# Minibinder variants against a Legionella coiled-coil protein

The target is a coiled-coil protein from Legionella, possibly a single domain of it.

Target sequence: MRFFSQLPPLQLYKTLYQMTLEELEGLNRSYEPEFVQLGMREAEEERNLAEYRREMATLRSHQENHNPPELSAQITTFVLAIKASEKKLETIQQEVAALTNELRKVNAVLAQKRKETIQHPQEKYSPAPTSPNSP

Starting binder sequence: MSREERRYREFFRQQSRLWADLAAGVPPPPEPRDGDPEDTAAILAYLREVDGLEPEFQRLKRAFRRSQ

Structure prediction before any mutation:
């Protein structure tokens, strides 16, 4: 879920900077399920909207010759479906923007930590290699 | 997991690498210290510059969708 959606930018940066590289990588991965779900929902709704618009354009072209009440009612149904789809899409896009903004900061601090690790490769106090099967 | 879901997981990982690579080109601010106004200004300027990478993300997202 969102980790820092309410933090001021300075406090967000300080909090992220205090995390280890491993913690930041785990945090970044933790956003993946929501990002994927939102992306798939956005793409699906864009496809729905495009289909509704195509179907309505076809119906409107028929109105040029003959406009019975049933055709007008059908067009009204599509207008309402288009407006509903546009609203859904707008909400999804707002959530994607919020998630992306947060991920941007996480990825920026990740980049710093990776450079710090390369420039100052810690002498990892690596555990002596011990057999994982030691009785 | 569906093929479409797998492609979006791949996109997430690609965009994460892209953002990290682009951000690495922005000079990092000094280590945060308590009460130093210059450090605060430098950190906020850094975050603003990172935010300025948004057009690249939108271009990448459009390219990803066209490839579907």
């Amino acid at each position: 879920m969102r980790f820092f959606s309410q933090l001021p930018p300075l406090q967000l940066y300080k909090t992220l900077y205090q995390m280890t590289l491993e913690e930041l990588e785990g945090l970044n991965r933790s956003y993946e399920p929501e990002f994927v779900q939102l992306g798939m929902r956005e793409a699906e709704e864009e496809r729905n909207l495009a289909e509704y618009r195509r179907e309505m354009a076809t119906l409107r072209s028929h109105q040029e010759n003959h406009n019975p009440p049933e055709l007008s009612a059908q067009i009204t149904t599509f207008v309402l479906a288009i407006k509903a789809s546009e609203k859904k899409l707008e909400t999804i896009q707002q959530e994607v923007a919020a998630l992306t903004n947060e991920l941007r900061k996480v990825n920026a601090v990740l980049a710093q930590k990776r450079k710090e690790t390369i420039q100052h490769p810690q002498e990892k106090y690596s555990p002596a290699p011990t057999s994982p099967n030691s009785p | 997991m569906s093929r479409e879901e797998r492609r979006y997981r791949e996109f997430f990982r690609q965009q994460s690498r892209l953002w990290a690579d682009l951000a690495a080109g922005v000079p990092p601010p000094p280590e945060p210290r308590d009460g130093d106004p210059e450090d605060t200004a430098a950190i906020l300027a850094y975050l603003r510059e990172v935010d300025g990478l948004e057009p690249e993300f939108q271009r990448l997202k459009r390219a990803f969708r066209r490839s579907q």

All structures and binding effects described here are computed predictions, and none is an experimental measurement.

## Helix 1 and the loop

The first variant, F12Y+P29I, changes helix 1 and the loop and is predicted to bind more weakly than the starting design. Binder Phe12 lies among target Asn28, Tyr31, Glu32, Phe35 and Leu103; tyrosine fills much the same site and hydrogen-bonds to the Asn28 backbone. Binder Ser16 also gains a hydrogen bond to Asn28. In the loop, Ile29 meets target Tyr13 as the proline does, but binder Pro28 loses target Gln112. The loss cannot be assigned to either change alone, and neither is kept.

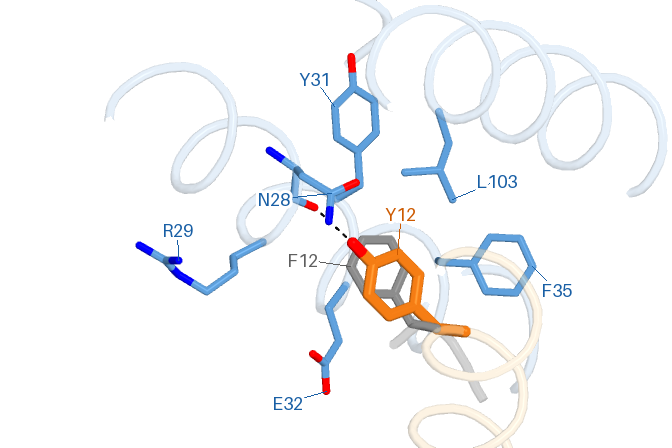
F12Y is shown with the old side chain in gray, the new one in orange and target residues, including Asn28, Tyr31, Glu32 and Phe35, in blue. The close-ups each come from a single predicted structure, whose polar contacts are dashed; only those that persist from model to model count as bonds in the text.

Y8N+A20F, both in helix 1, is predicted to bind much more weakly. In the starting design, binder Tyr8 covers target Val36, Gly39 and Met40, while Ala20 only grazes target Asn107, Ala111 and Arg114. The variant cannot be placed reliably on the target. Losing the ring at position 8, crowding at position 20, or both could be responsible.

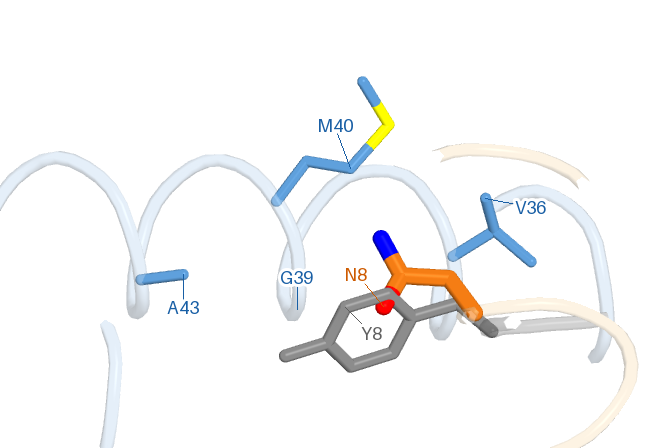
Y8N is shown beside target Val36, Gly39, Met40 and Ala43.

With S16L, also in helix 1, predicted binding is far weaker. The small binder serine sits just within reach of target Asn28 and Asn107. The leucine variant has no dependable bound structure, but a bulky, nonpolar side chain plausibly fits poorly between these amides.

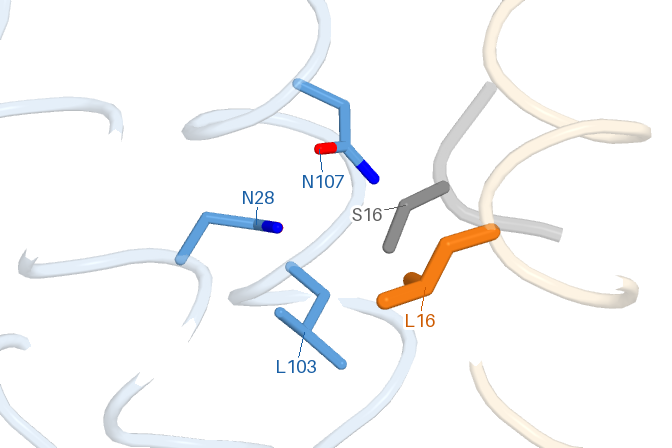
S16L is laid onto the earlier design's pose, near target Asn28, Leu103 and Asn107.

R9N, nearer the start of the helix, is likewise predicted to bind much more weakly. Binder Arg9 runs along target Glu32 and Val36 and forms a salt bridge with the glutamate. Asparagine has neither the length nor the charge to do the same, although the variant's uncertain placement leaves open which matters more.

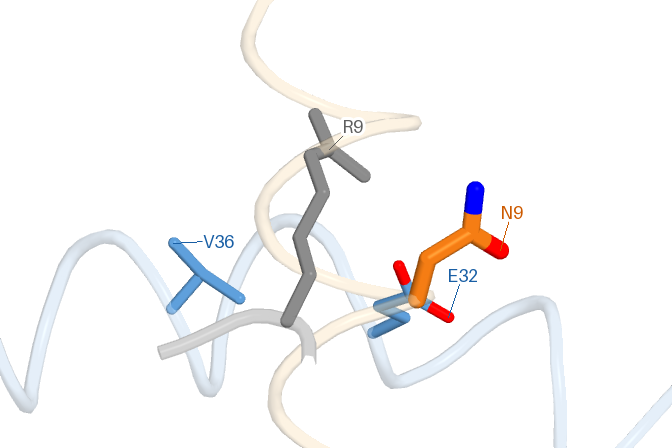
R9N is overlaid on the earlier design's pose, with target Glu32 and Val36.

## Helix 2 and the target's Arg104 region

In helix 2, E54Q brings a large drop in predicted binding. Binder Glu54 forms a salt bridge with target Arg104. Glutamine is almost the same size but neutral, which suggests that the charge matters here, though the variant yields no trustworthy complex to inspect.

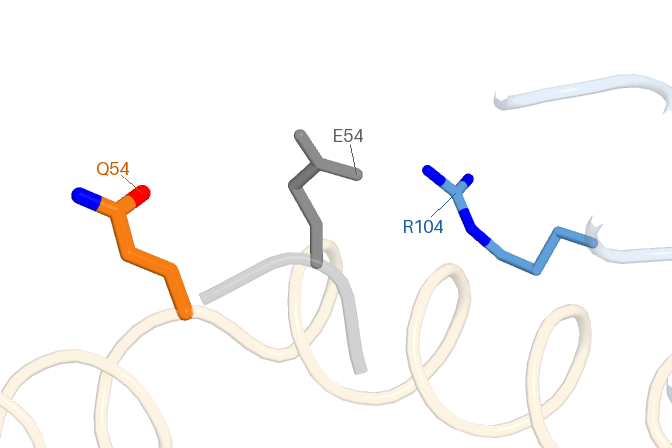
E54Q is laid onto the earlier design's pose, next to target Arg104.

D51E, a turn away, is also predicted to bind much more weakly. Binder Asp51 pairs with target Arg104 and Lys105, and where the glutamate would sit is unresolved. Since the charge is preserved, the extra methylene may put the carboxylate in the wrong place for these partners.

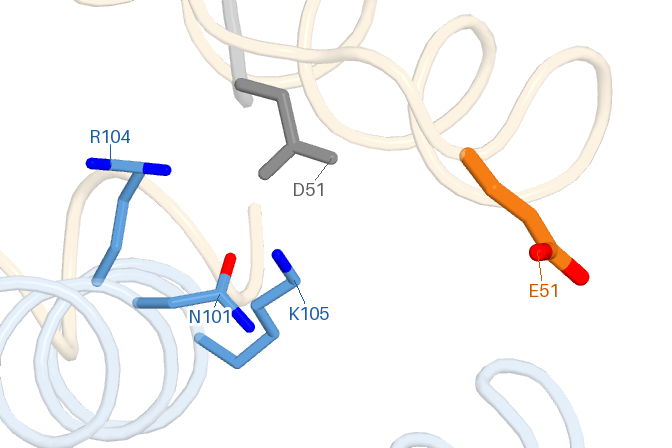
D51E is superimposed on the earlier design's pose, with target Asn101, Arg104 and Lys105.

Predicted binding falls steeply with Y46W, earlier in helix 2. Binder Tyr46 fits among target Tyr13, Ala108 and Gln112, where distant parts of the target chain come together. No clear binding mode emerges for the variant; the larger indole may not fit this junction.

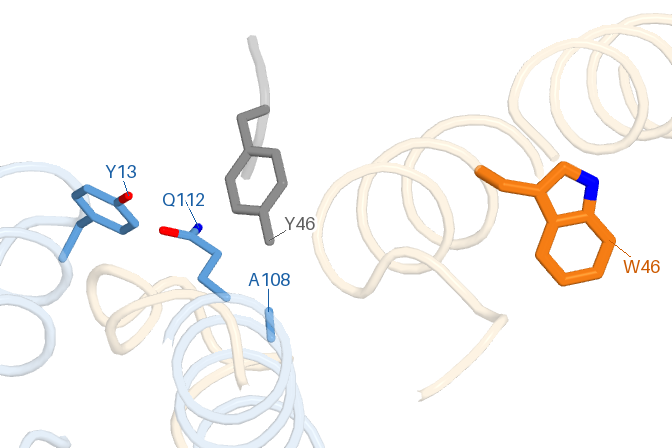
Y46W is laid onto the earlier design's pose, among target Tyr13, Ala108 and Gln112.

## Helix 1 along target Phe35 to Met40

F12L, in helix 1, is predicted to bind about as tightly as the starting design and is not kept. Leucine touches only target Phe35 and Val36, giving up much of the ring's reach. Binder Phe11 also loses Phe35, and binder Val50 and Asp51 lose target Arg104. The contacts do not explain why this costs so little, but an aromatic ring appears dispensable at position 12.

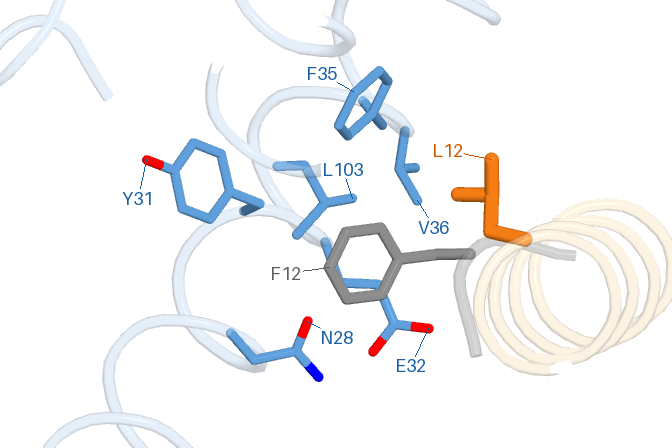
F12L is shown with target Asn28, Tyr31, Glu32, Phe35, Val36 and Leu103.

Y8H, a turn earlier, is predicted to bind far more weakly, so the starting design remains the best design so far. The variant has no reliable placement. Histidine is smaller and more polar than tyrosine and probably covers target Val36, Gly39 and Met40 less well, a reading that also fits the earlier variant containing Y8N.

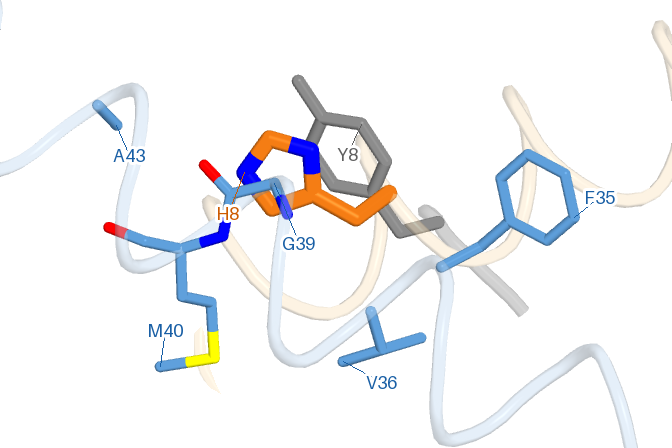
Y8H is shown against target Phe35, Val36, Gly39, Met40 and Ala43.

E5P, near the beginning of helix 1, is predicted to bind more tightly and becomes the best design so far. Both glutamate and proline rest against target Met40. Proline may be the better neighbor for this nonpolar side chain, and it is often well tolerated in a helix's first turn. Elsewhere, binder Ser16 gains a hydrogen bond to target Asn28, and binder Arg65 reaches target Ala43. Binder Arg9 loses its salt bridge with target Glu32, hinting that R9N removes something more than that pairing.

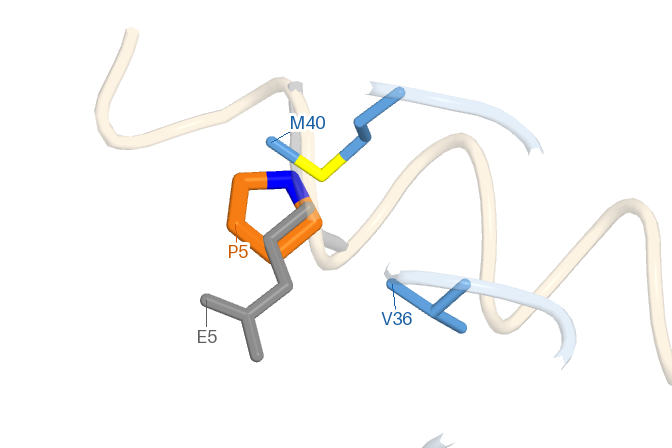
E5P is shown beside target Val36 and Met40.

## The loop and the helices on either side

Adding the loop change E31W to the E5P design makes predicted binding much weaker. Like the glutamate, tryptophan lies against target Tyr17, and it also reaches target Gln112 and hydrogen-bonds to target Glu116. However, binder Pro32 loses target Lys14, and binder Gln15 loses target Phe35. The bulky ring may gain its local contacts at the expense of the wider fit.

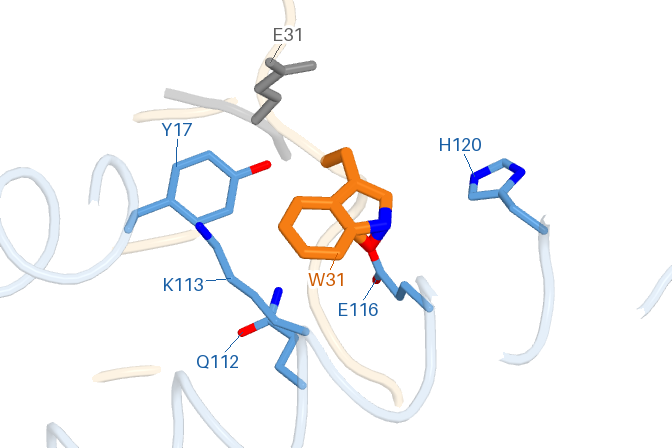
E31W is shown with target Tyr17, Gln112, Lys113, Glu116 and His120.

F57Q, in helix 2, is predicted to bind much more weakly than the best design so far. Binder Phe57 leans on target Thr100, and the glutamine variant cannot be positioned with any certainty. A flexible amide is probably a poor substitute for the ring's nonpolar surface.

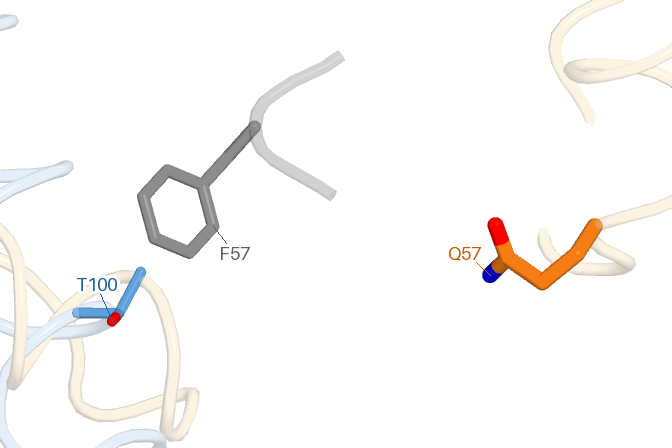
F57Q is overlaid on the earlier design's pose, beside target Thr100.

For S16N in helix 1, the prediction is again much weaker binding. Binder Ser16 hydrogen-bonds to target Asn28; asparagine keeps that bond and adds another to target Asn107, while binder Trp19 gains one to the backbone of target Arg104. Against this, binder Glu4 loses target Met40 and binder Phe12 loses Asn28. Together with S16L, the result suggests that the position has little room for a larger side chain, even a polar one.

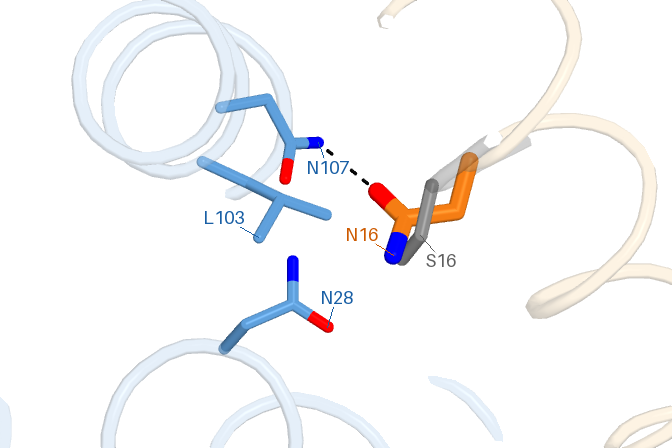
S16N is shown among target Asn28, Leu103 and Asn107.

T40L, early in helix 2, is predicted to bind far more weakly. Threonine and leucine both touch target Leu10 and nothing else shifts, so the contacts offer no explanation.

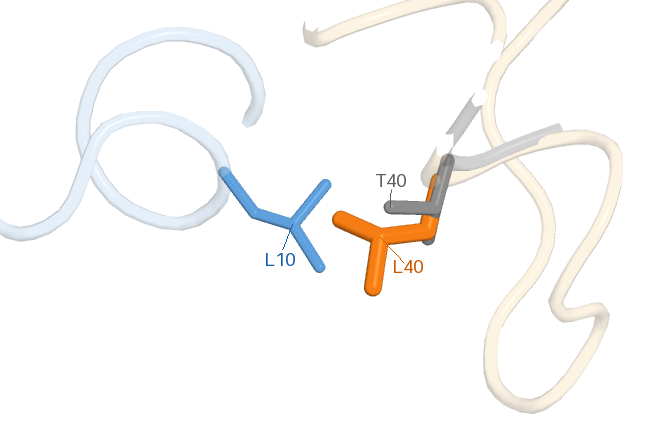
T40L is shown next to target Leu10.

The loop variant V26F is predicted to bind more tightly, and the change is carried forward with E5P. Neither valine nor phenylalanine makes a lasting contact with the target in this comparison. Binder Trp19 gains target Leu103 and binder Val50 gains target Lys105, while the salt bridge from binder Arg13 to target Glu32 disappears. The benefit may be indirect, perhaps through the shape of the loop.

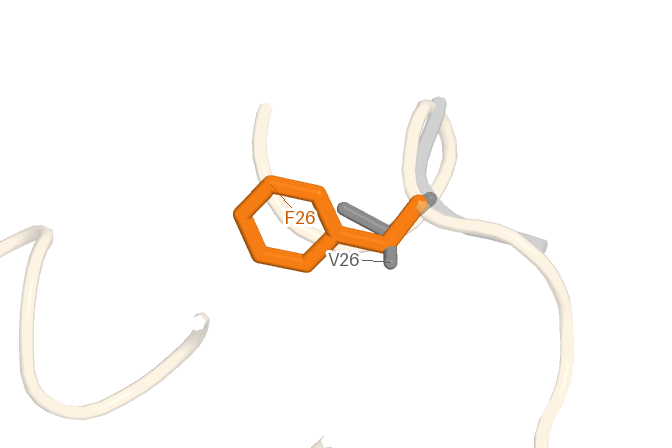
V26F is shown with no target residue near enough to be drawn.

## Contacts around target Arg104, Gln112 and Glu32

W19L+Y46F changes both helices and is predicted to bind more tightly, making it the best design so far. In helix 1, Trp19 touches target Leu103, Arg104 and Asn107, whereas leucine keeps only Arg104. In helix 2, Tyr46 at this stage touches target Tyr13 and Ala108, whereas phenylalanine meets Ala108 and Gln112.

Backbone hydrogen bonds appear from binder Ser16 to target Asn107 and from binder Ala23 to target Gln112, and binder Arg13 regains target Glu32. Binder Phe12 and Ser16 lose target Asn28, and binder Tyr8 loses a hydrogen bond to the backbone of target Gly39. The smaller side chains may let the binder settle closer to the target, but neither change can be credited alone.

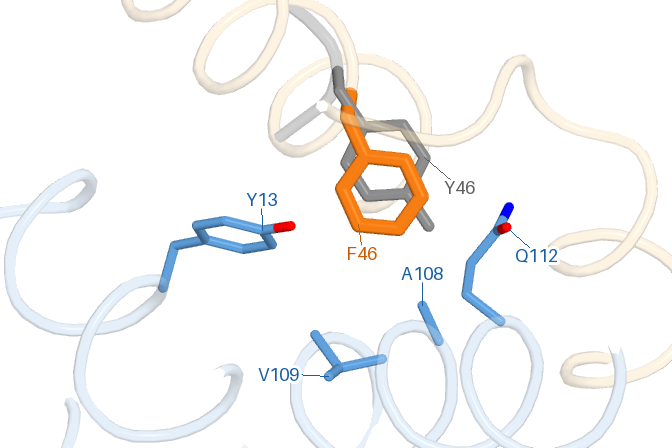
Y46F is shown with target Tyr13, Ala108, Val109 and Gln112.

R13K, in helix 1, leaves predicted binding essentially unchanged and is not adopted. Binder Arg13 forms a salt bridge with target Glu32, while lysine finds no consistent partner. Binder Tyr8 recovers its bond to target Gly39, and binder Phe12 and Ser16 return to target Asn28. Ser16 loses its backbone bond to target Asn107, and binder Glu54 its salt bridge with target Arg104. These gains and losses may roughly cancel.

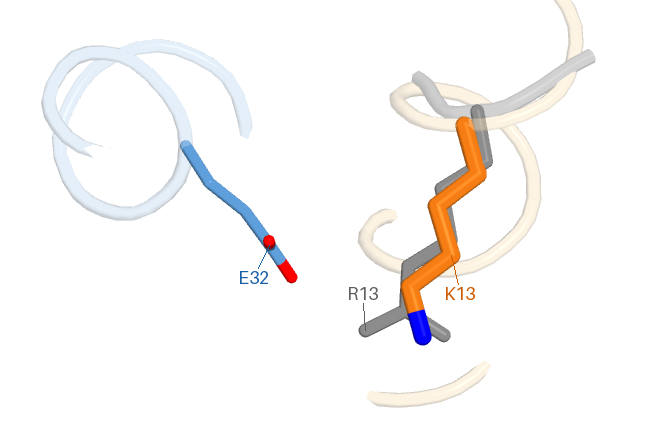
R13K is shown beside target Glu32.

## The whole interface

The best design overall carries E5P+W19L+V26F+Y46F and is predicted to bind much more tightly than the starting design, with a confidently modelled interface.

Final binder sequence: MSREPRRYREFFRQQSRLLADLAAGFPPPPEPRDGDPEDTAAILAFLREVDGLEPEFQRLKRAFRRSQ

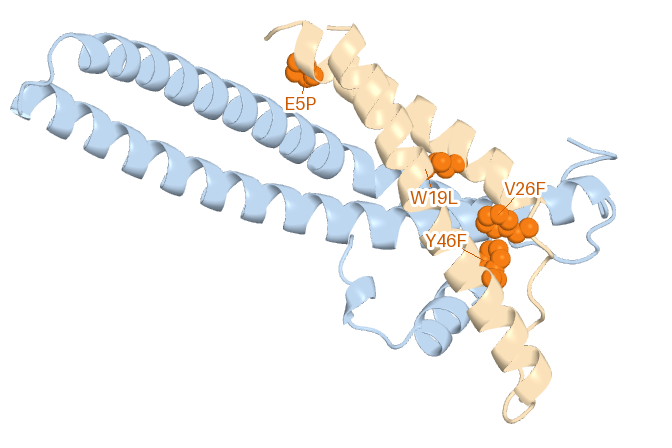
The final complex is shown with the target in pale blue, the binder in pale orange and the side chains changed by E5P+W19L+V26F+Y46F as orange spheres.

On binder helix 1, the predictions favor nonpolar cover for target Phe35, Val36, Gly39 and Met40: proline at position 5, tyrosine at 8, and phenylalanine or leucine at 12. They prefer the long Arg9 to asparagine alongside target Glu32 and Val36, and a small serine at 16. Position 13 accepts either arginine or lysine.

On binder helix 2, they favor acidic residues facing target Arg104 and Lys105, specifically the short Asp51 and the charged Glu54, along with the Phe57 ring near target Thr100. Binder Lys61 and Arg65 pair with the target's acidic patch at Glu42 and Glu46, though no variant tests them. Binder Leu19 and Phe46 are favored as a pair. In the loop, which lies across target Tyr13, Lys14 and Tyr17, phenylalanine is preferred at 26, and in the final model its backbone hydrogen-bonds to target Gln112.

The predictions argue against larger side chains at binder position 16, tryptophan at 31 or 46, leucine at 40, a longer acid at 51, a neutral amide at 54, and smaller, more polar replacements for the rings at 8 and 57. Added hydrogen bonds alone are a poor guide, since several variants gain them and are still predicted to bind more weakly.